# A nanobody against the strand edge and helices of a PqqD family protein

An exposed β-strand edge offers a binder backbone hydrogen bonds, but water can satisfy those groups too. The chemical problem is to pair with the strand while also fitting the nonpolar and charged side chains around it. The target here, a PqqD family protein from unclassified Bacteroidota, presented such an edge between a sheet surface and neighbouring helices. All structures and changes in binding described below were calculated, and none was measured.

Target sequence: MDKKYVRKKELLSSRMDNEIVMMHPESGKYFALNPVASRIWDLLETPHNLNELIEKLLKEFDVSEETCCKEVSAFLKEMSEKKLVVISEQG

Starting nanobody: QVQLQESGGGLVQAGGSLRLSCAASGRTFGINLMGWFRQAPGKEREFVAAVFWGSGSTYNADSVKGRFTISRDNAKNTVSLQMNSLKPEDTAVYYCAASTKAFTDLDNFQYWGQGTQVTVSS

This is the structural model for those sequences.
């Protein structure tokens, strides 16, 4: 079934053009998002499933569908493990 | 994979300047982020500065803002760290680091150089 993902709303972050540096609220550690990851982060302000994210990214970036799917899935897995993205039943 | 080689370390008096350089080789086309870390004796390794490879945007740790400037040369796959107004507390081994991931933990890059010693005397 189509899981929808949504990001946490309030993180301390610095935005630079197309990139983001943010601080994890629990650990206080910093991490950086490249342009594609930053766009996923912005899209996840509202719930999206995997296919919706891929569709939008393919329109905005010069990337193959196969590569996009792998990168989005990896990003979502990583962010979920860090508790920065959660599964939403509302969509 | 990616290999990183630092250069430019040495001994400098407080208030002085030093420029570190790092050359990347190997499978470098996928690099998204390069940066510098440092580790003083008896302390944890800490983030110093990073540059996004695509845009050239930079991010510095608060402890070095205004004094250190990171820069890149995409054509040569190199990154440099200009260190001004050096203080004895800047004494450390400085490590070049690189990431090919879309998302990078600033405490844990994928690839690391062997380090170059910077010693700031009072």
């Amino acid at each position: 079934m189509d899981k929808k993902y949504v990001r946490k709303k309030e993180l301390l972050s610095s935005r630079m053009d197309n990139e983001i540096v943010m601080m994890h609220p629990e650990s206080g550690k910093y991490f950086a998002l490249n342009p594609v990851a930053s766009r996923i982060w912005d899209l996840l302000e509202t719930p999206h499933n995997l296919n919706e994210l891929i569709e939008k990214l393919l329109k905005e970036f010069d990337v193959s569908e196969e590569t996009c799917c792998k990168e989005v899935s990896a990003f979502l897995k990583e962010m979920s493990e860090k508790k920065l993205v959660v599964i939403s039943e509302q969509g | 994979q990616v290999q990183l080689q630092e250069s430019g370390g040495g001994l400098v008096q407080a208030g002085g300047s030093l420029r570190l350089s790092c050359a990347a080789s190997g499978r470098t086309f996928g690099i998204n982020l390069m940066g510098w870390f440092r580790q003083a004796p008896g302390k944890e390794r800490e983030f110093v500065a990073a540059v996004f490879w695509g845009s050239g945007s930079t991010y510095n740790a608060d402890s070095v803002k205004g004094r250190f400037t990171i820069s890149r040369d995409n054509a040569k796959n190199t990154v440099s760290l200009q260190m001004n107004s050096l203080k004895p507390e800047d004494t450390a081994v400085y490590y070049c680091a690189a990431s090919t991931k879309a998302f990078t933990d600033l405490d844990n890059f994928q690839y690391w150089g062997q380090g170059t010693q910077v010693t700031v005397s009072s």

Residues are numbered sequentially along each chain, without an antibody numbering scheme. In the starting model, the nanobody's CDR3 formed backbone hydrogen bonds from A102, T104 and L106 to target N34, A32 and Y30, respectively, and laid F103 between strand and helix. CDR2 covered target M16, E19 and V21, while CDR1 touched target N34. Every mutation was made in the nanobody, and each variant was compared with the working design, the best obtained up to that point.

## The CDR2 patch and the CDR3 strand

With S55R/Y59L, computed binding went down sharply. In CDR2, S55 had donated a hydrogen bond to target E19, and Y59 had rested on target M16 and V21. The variant could not be placed reliably. Arginine might in principle pair with glutamate, but it is much longer than serine, and leucine lacks tyrosine's flat face.

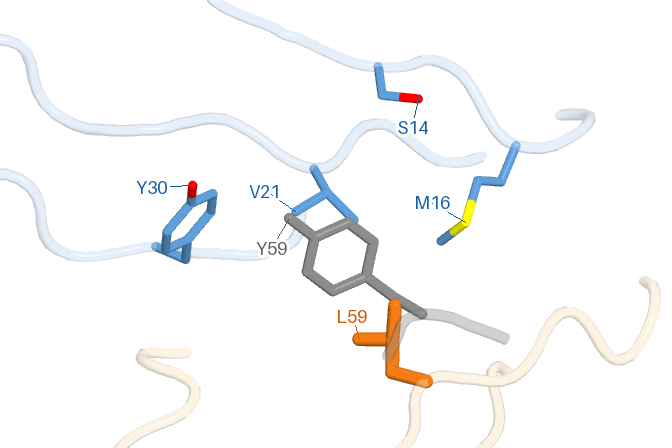
Y59L near target S14, M16, V21 and Y30, with the old side chain gray, the new one orange and target residues blue. Each close-up shows one of several predicted models, with close polar atoms joined by dashes; some don't hold up in repeat predictions, and the text doesn't count them.

The CDR3 mutation D105M lowered computed binding. The aspartate had only grazed target Y30, F31 and K82, whereas methionine packed against F31 and K82. Closer packing was thus no advantage, perhaps because it cost a negative charge near the lysine.

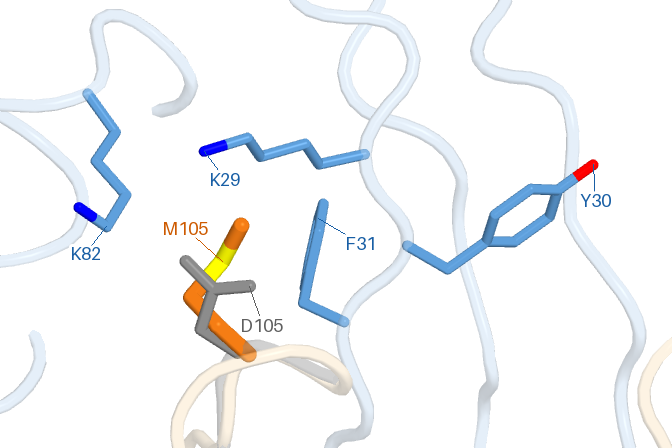
D105M with target K29, Y30, F31 and K82.

S57E/D105N brought a large fall in computed binding. CDR2 residue S57 had lain against target M16, and the variant had no dependable pose. Glutamate may be unwelcome on this acidic target loop, although the simultaneous loss of charge at 105 could also have mattered.

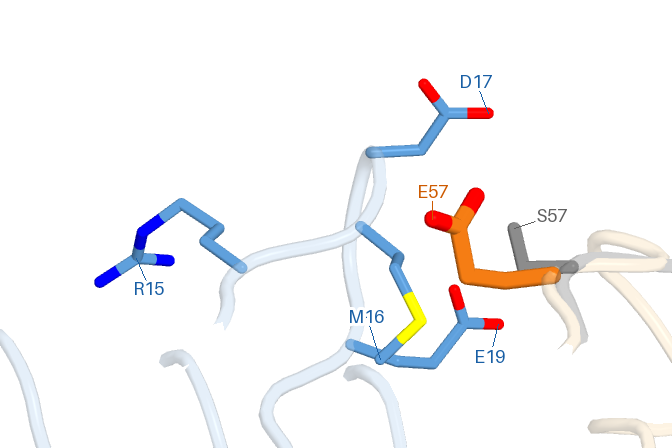
S57E, laid onto the earlier design's pose, near target R15, M16, D17 and E19.

Computed binding also went far down for T104F/D105W. T104 had paired through its backbone with target A32, but the variant's position was uncertain. Adjacent large aromatic groups may have been difficult to accommodate within the paired segment.

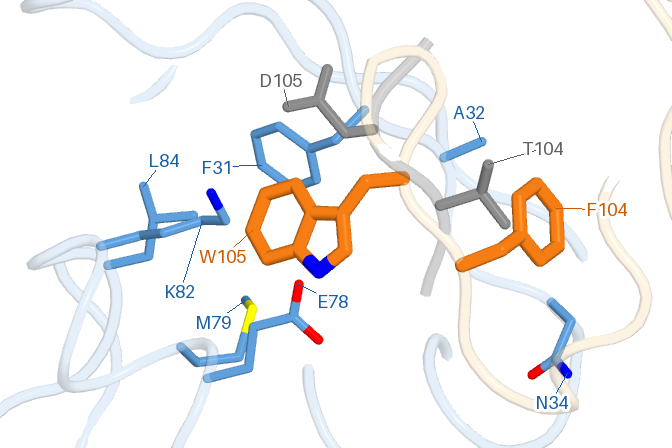
T104F/D105W among target F31, A32, N34, E78, M79 and K82.

D105S alone reduced computed binding and left the docking unresolved. Since both small, polar serine and nonpolar methionine fared worse, the aspartate probably contributed something its light contacts did not reveal, through charge or loop shape.

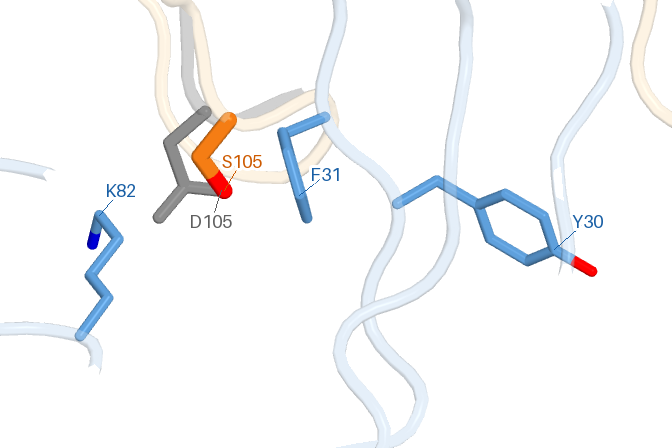
D105S beside target Y30, F31 and K82.

For S55L/Y59A, computed binding dropped steeply, and no trustworthy complex emerged. Leucine cannot reproduce the serine's hydrogen bond to target E19, and alanine removes the ring that covered target M16 and V21. Either loss could have been responsible.

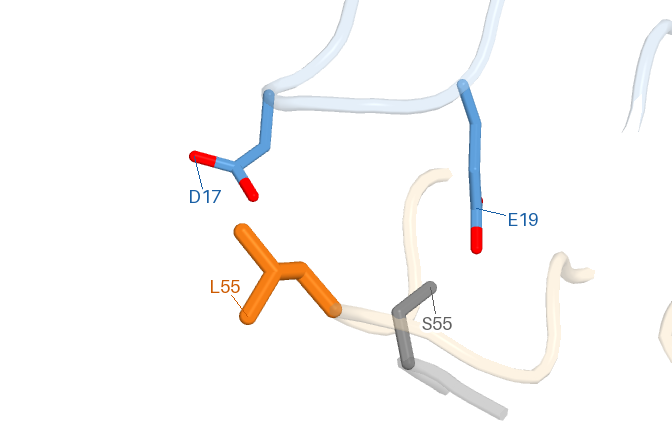
S55L near target D17 and E19.

F52N/D107Q sent computed binding far down. F52, in CDR2, had contacted target M16, E19, V21 and A32, while D107, in CDR3, had lain against target K29. The variant had no reliable placement, plausibly because it surrendered both a broad hydrophobic surface and a complementary charge.

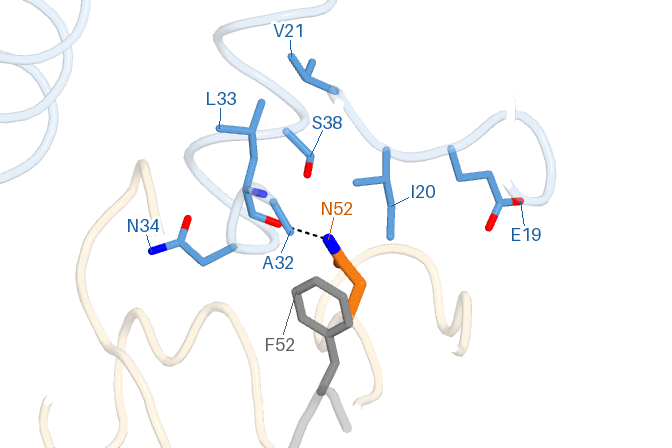
F52N with target E19, I20, V21, A32 and N34.

Under D105N/L106F, computed binding went down. Phenylalanine kept the leucine's backbone bond to target Y30 and its packing on Y30 and F31, and additionally reached V21 and A32. Binder N105 settled against target F31, and binder Y59 gained target S14. The added contacts do not explain the decline, which may instead reflect the missing aspartate.

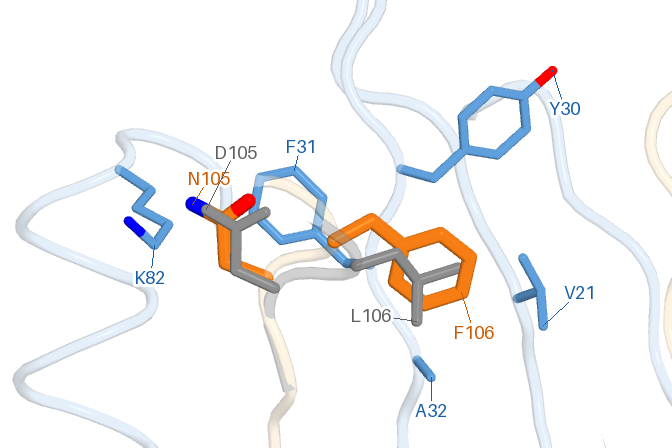
D105N/L106F with target V21, Y30, F31, A32 and K82.

The CDR2 pair S55N/T58V cut computed binding heavily, with no well-defined pose. T58 had scarcely reached target M16. Asparagine can donate a hydrogen bond, but perhaps not with the geometry that serine presented to target E19; an effect of valine on the loop was equally possible. The starting sequence remained the working design.

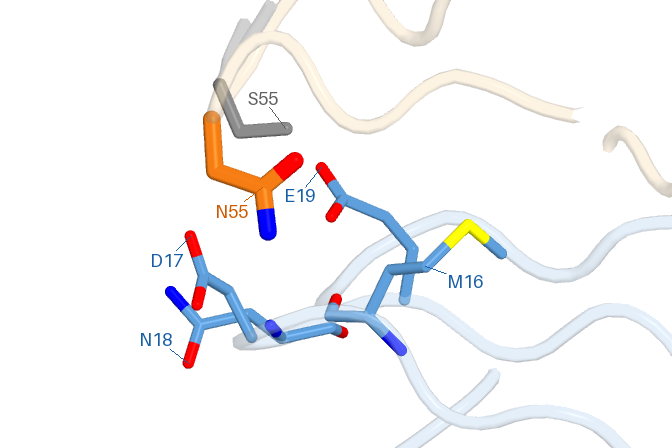
S55N, laid onto the earlier design's pose, near target M16, D17, N18 and E19.

## CDR1 and the groove between strand and helix

With N32E in CDR1, computed binding went up. The binder's asparagine had merely leaned on target N34, whereas glutamate kept that contact and added a hydrogen bond. Its longer reach and carboxylate probably suited the target's amide. This variant became the working design.

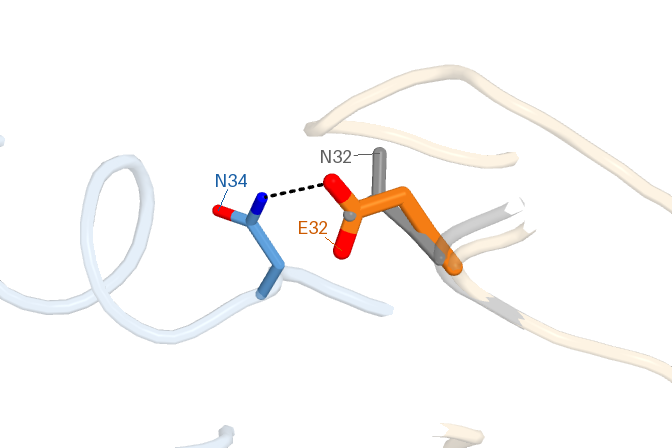
N32E beside target N34.

F103Y/T104E produced a steep decline in computed binding. F103 had touched target F31, L33, F75, E78, M79 and K82, but tyrosine retained only F75 and E78. E104 preserved the backbone bond to target A32, while binder F52 lost a contact with target L33. The hydroxyl may have fitted poorly in this largely nonpolar groove, though the new charge at 104 was not tested separately.

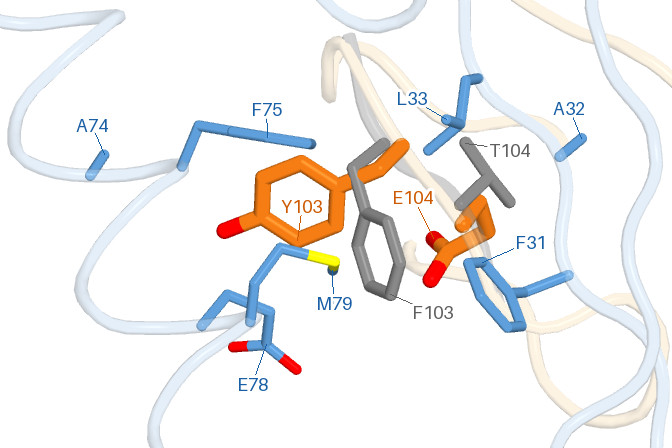
F103Y/T104E with target F31, A32, L33, F75, E78 and M79.

M34A/F103M raised computed binding. Binder position 34, in CDR1, had no persistent target contact before or after, so any effect there was presumably indirect. M103 kept the phenylalanine's partners except target F75, and its flexible chain may have followed the groove more comfortably. Both mutations were carried forward, without a way to divide the credit.

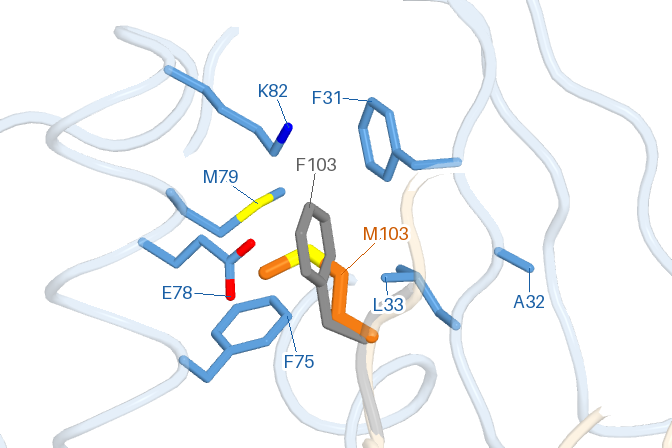
F103M among target F31, L33, F75, E78, M79 and K82.

## The sheet surface and its charged neighbours

For Y59S/D105G, computed binding fell a long way. In the working design, Y59 now covered target S14, V21 and Y30, and D105 formed a salt bridge with target K82 despite lying near the like-charged E78. The variant, which could not be positioned with confidence, lacked both ring and carboxylate, and glycine may also have loosened CDR3.

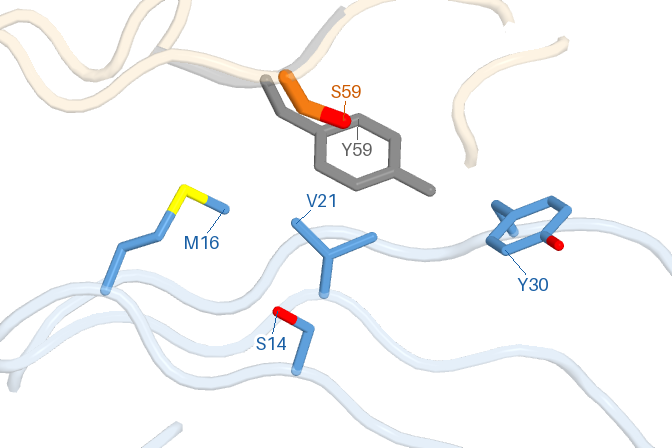
Y59S near target S14, M16, V21 and Y30.

F52M/S55T lowered computed binding greatly. Methionine left the phenylalanine's site for target I20, N34 and P35, and threonine only brushed P35 instead of bonding to E19. Binder S57 and Y59 lost target M16 and S14, respectively. These chemically modest changes appeared to displace CDR2 as a whole, suggesting that shape mattered as well as polarity.

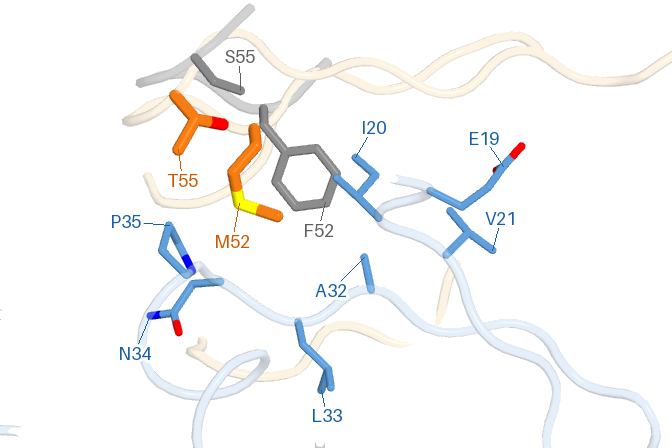
F52M/S55T with target E19, I20, V21, A32, N34 and P35.

## The helical face and the CDR3 backbone

The double reversion E32N/M103F drove computed binding far down. Binder N32 made only a glancing contact with target N34, without the hydrogen bond, while F103 regained target F75. Because M34A was still present, that mutation evidently could not sustain the earlier gains by itself.

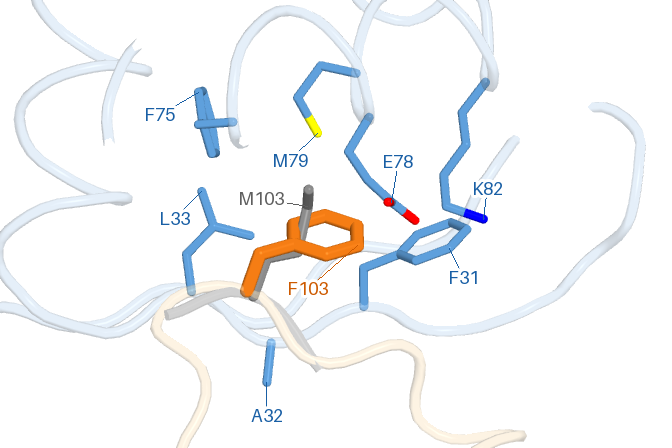
M103F among target F31, L33, F75, E78, M79 and K82.

A102M/M103I increased computed binding. M102 retained the alanine's backbone bond to target N34 and extended onto the helical residues V36, A37, E71 and F75. I103 gave up target F31, L33 and K82, kept E78 and M79, and gained F75. The pair seemed to spread hydrophobic coverage across the helices, and β-branched isoleucine may also have favored an extended backbone. Both entered the working design.

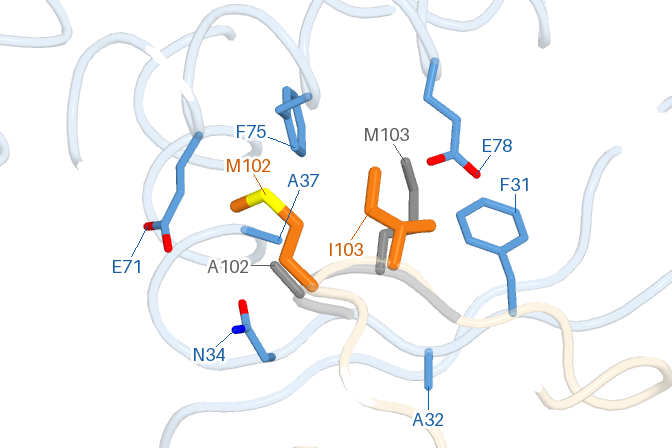
A102M/M103I with target F31, N34, A37, E71, F75 and E78.

## Ring contacts on the sheet and helices

Y59F left computed binding essentially unchanged. Tyrosine had contacted target S14 and V21, and phenylalanine contacted M16 and V21. The hydroxyl therefore seemed dispensable when the ring was preserved. The working design kept its tyrosine.

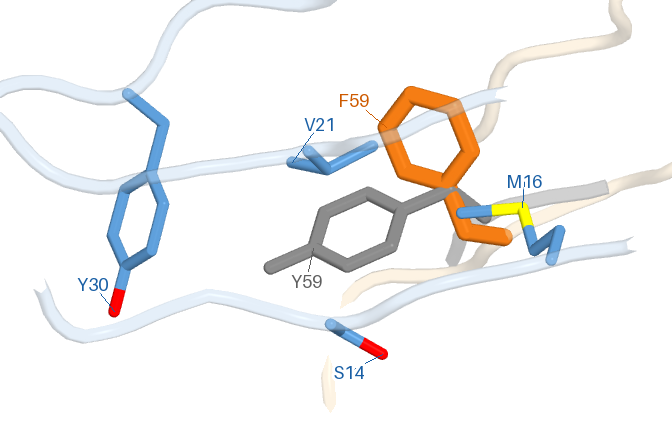
Y59F near target S14, M16, V21 and Y30.

With M102F/L106P, computed binding went down severely, and the pose became indeterminate. Proline has no amide hydrogen and restricts the backbone, so it could have disrupted the pairing that L106 made with target Y30. A rigid ring at 102 might also have failed to follow the helical surface as methionine did.

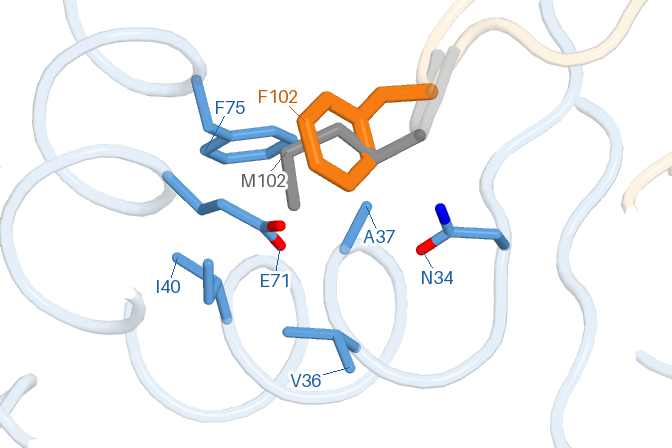
M102F among target N34, V36, A37, I40, E71 and F75.

F52G/Y59V caused a large drop in computed binding. Of the phenylalanine's partners, glycine only skimmed target E19, while valine touched target M16 in place of S14 and V21. Binder E32 also lost its hydrogen bond to target N34, suggesting that removing both rings disturbed the interface beyond CDR2.

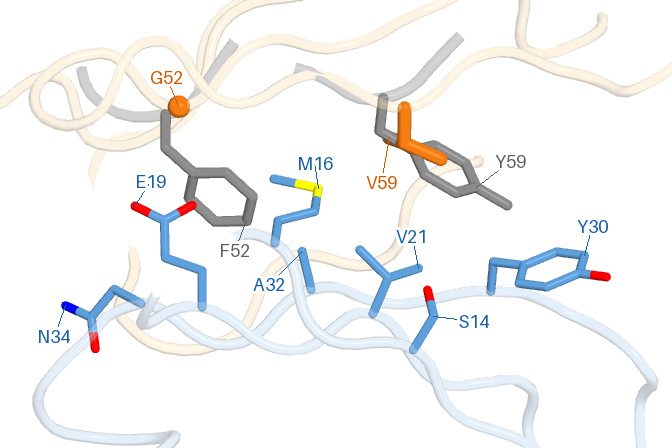
F52G/Y59V with target S14, M16, E19, V21, A32 and N34.

## The interface as a whole

The best design was the A102M/M103I variant, which differed from the start by N32E/M34A/A102M/F103I. Its computed binding was far above that of the starting nanobody, and its interface was predicted with confidence.

Final nanobody: QVQLQESGGGLVQAGGSLRLSCAASGRTFGIELAGWFRQAPGKEREFVAAVFWGSGSTYNADSVKGRFTISRDNAKNTVSLQMNSLKPEDTAVYYCAASTKMITDLDNFQYWGQGTQVTVSS

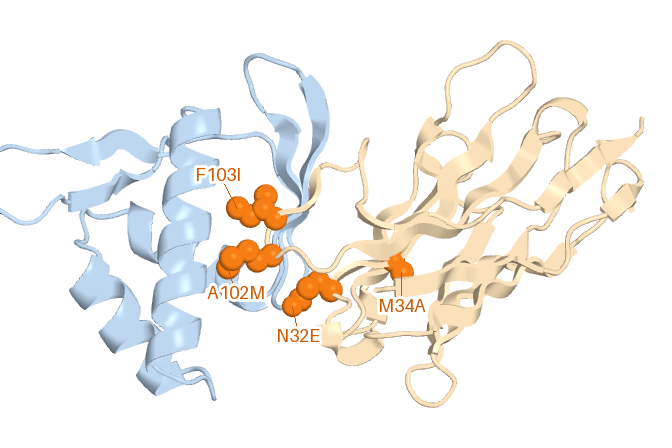
The final complex, with the target pale blue, the binder pale orange and side chains that differ from the start as orange spheres.

The predictions favored a CDR3 that paired through binder positions 102, 104 and 106 with target N34, A32 and Y30, with methionine at 102 and isoleucine at 103 covering the helices around target F75. Polar partners surrounded this core: binder E32 for target N34, S55 for target E19, D105 for target K82 and D107 for target K29. On the sheet, the models favored phenylalanine at binder position 52 and either tyrosine or phenylalanine at 59, both over target V21, with small S57 against target M16.

The changes to avoid, on these predictions, were removing either CDR2 ring, enlarging S55 or S57, replacing D105, and introducing proline or additional aromatic bulk into the paired CDR3 segment. The evidence was most direct at binder positions 32 and 105, and for the dispensable hydroxyl at 59, where single mutations were tested; the other preferences rested on paired changes. Additional contacts did not by themselves raise computed binding, and the favored designs kept backbone pairing, ring packing and complementary charges together.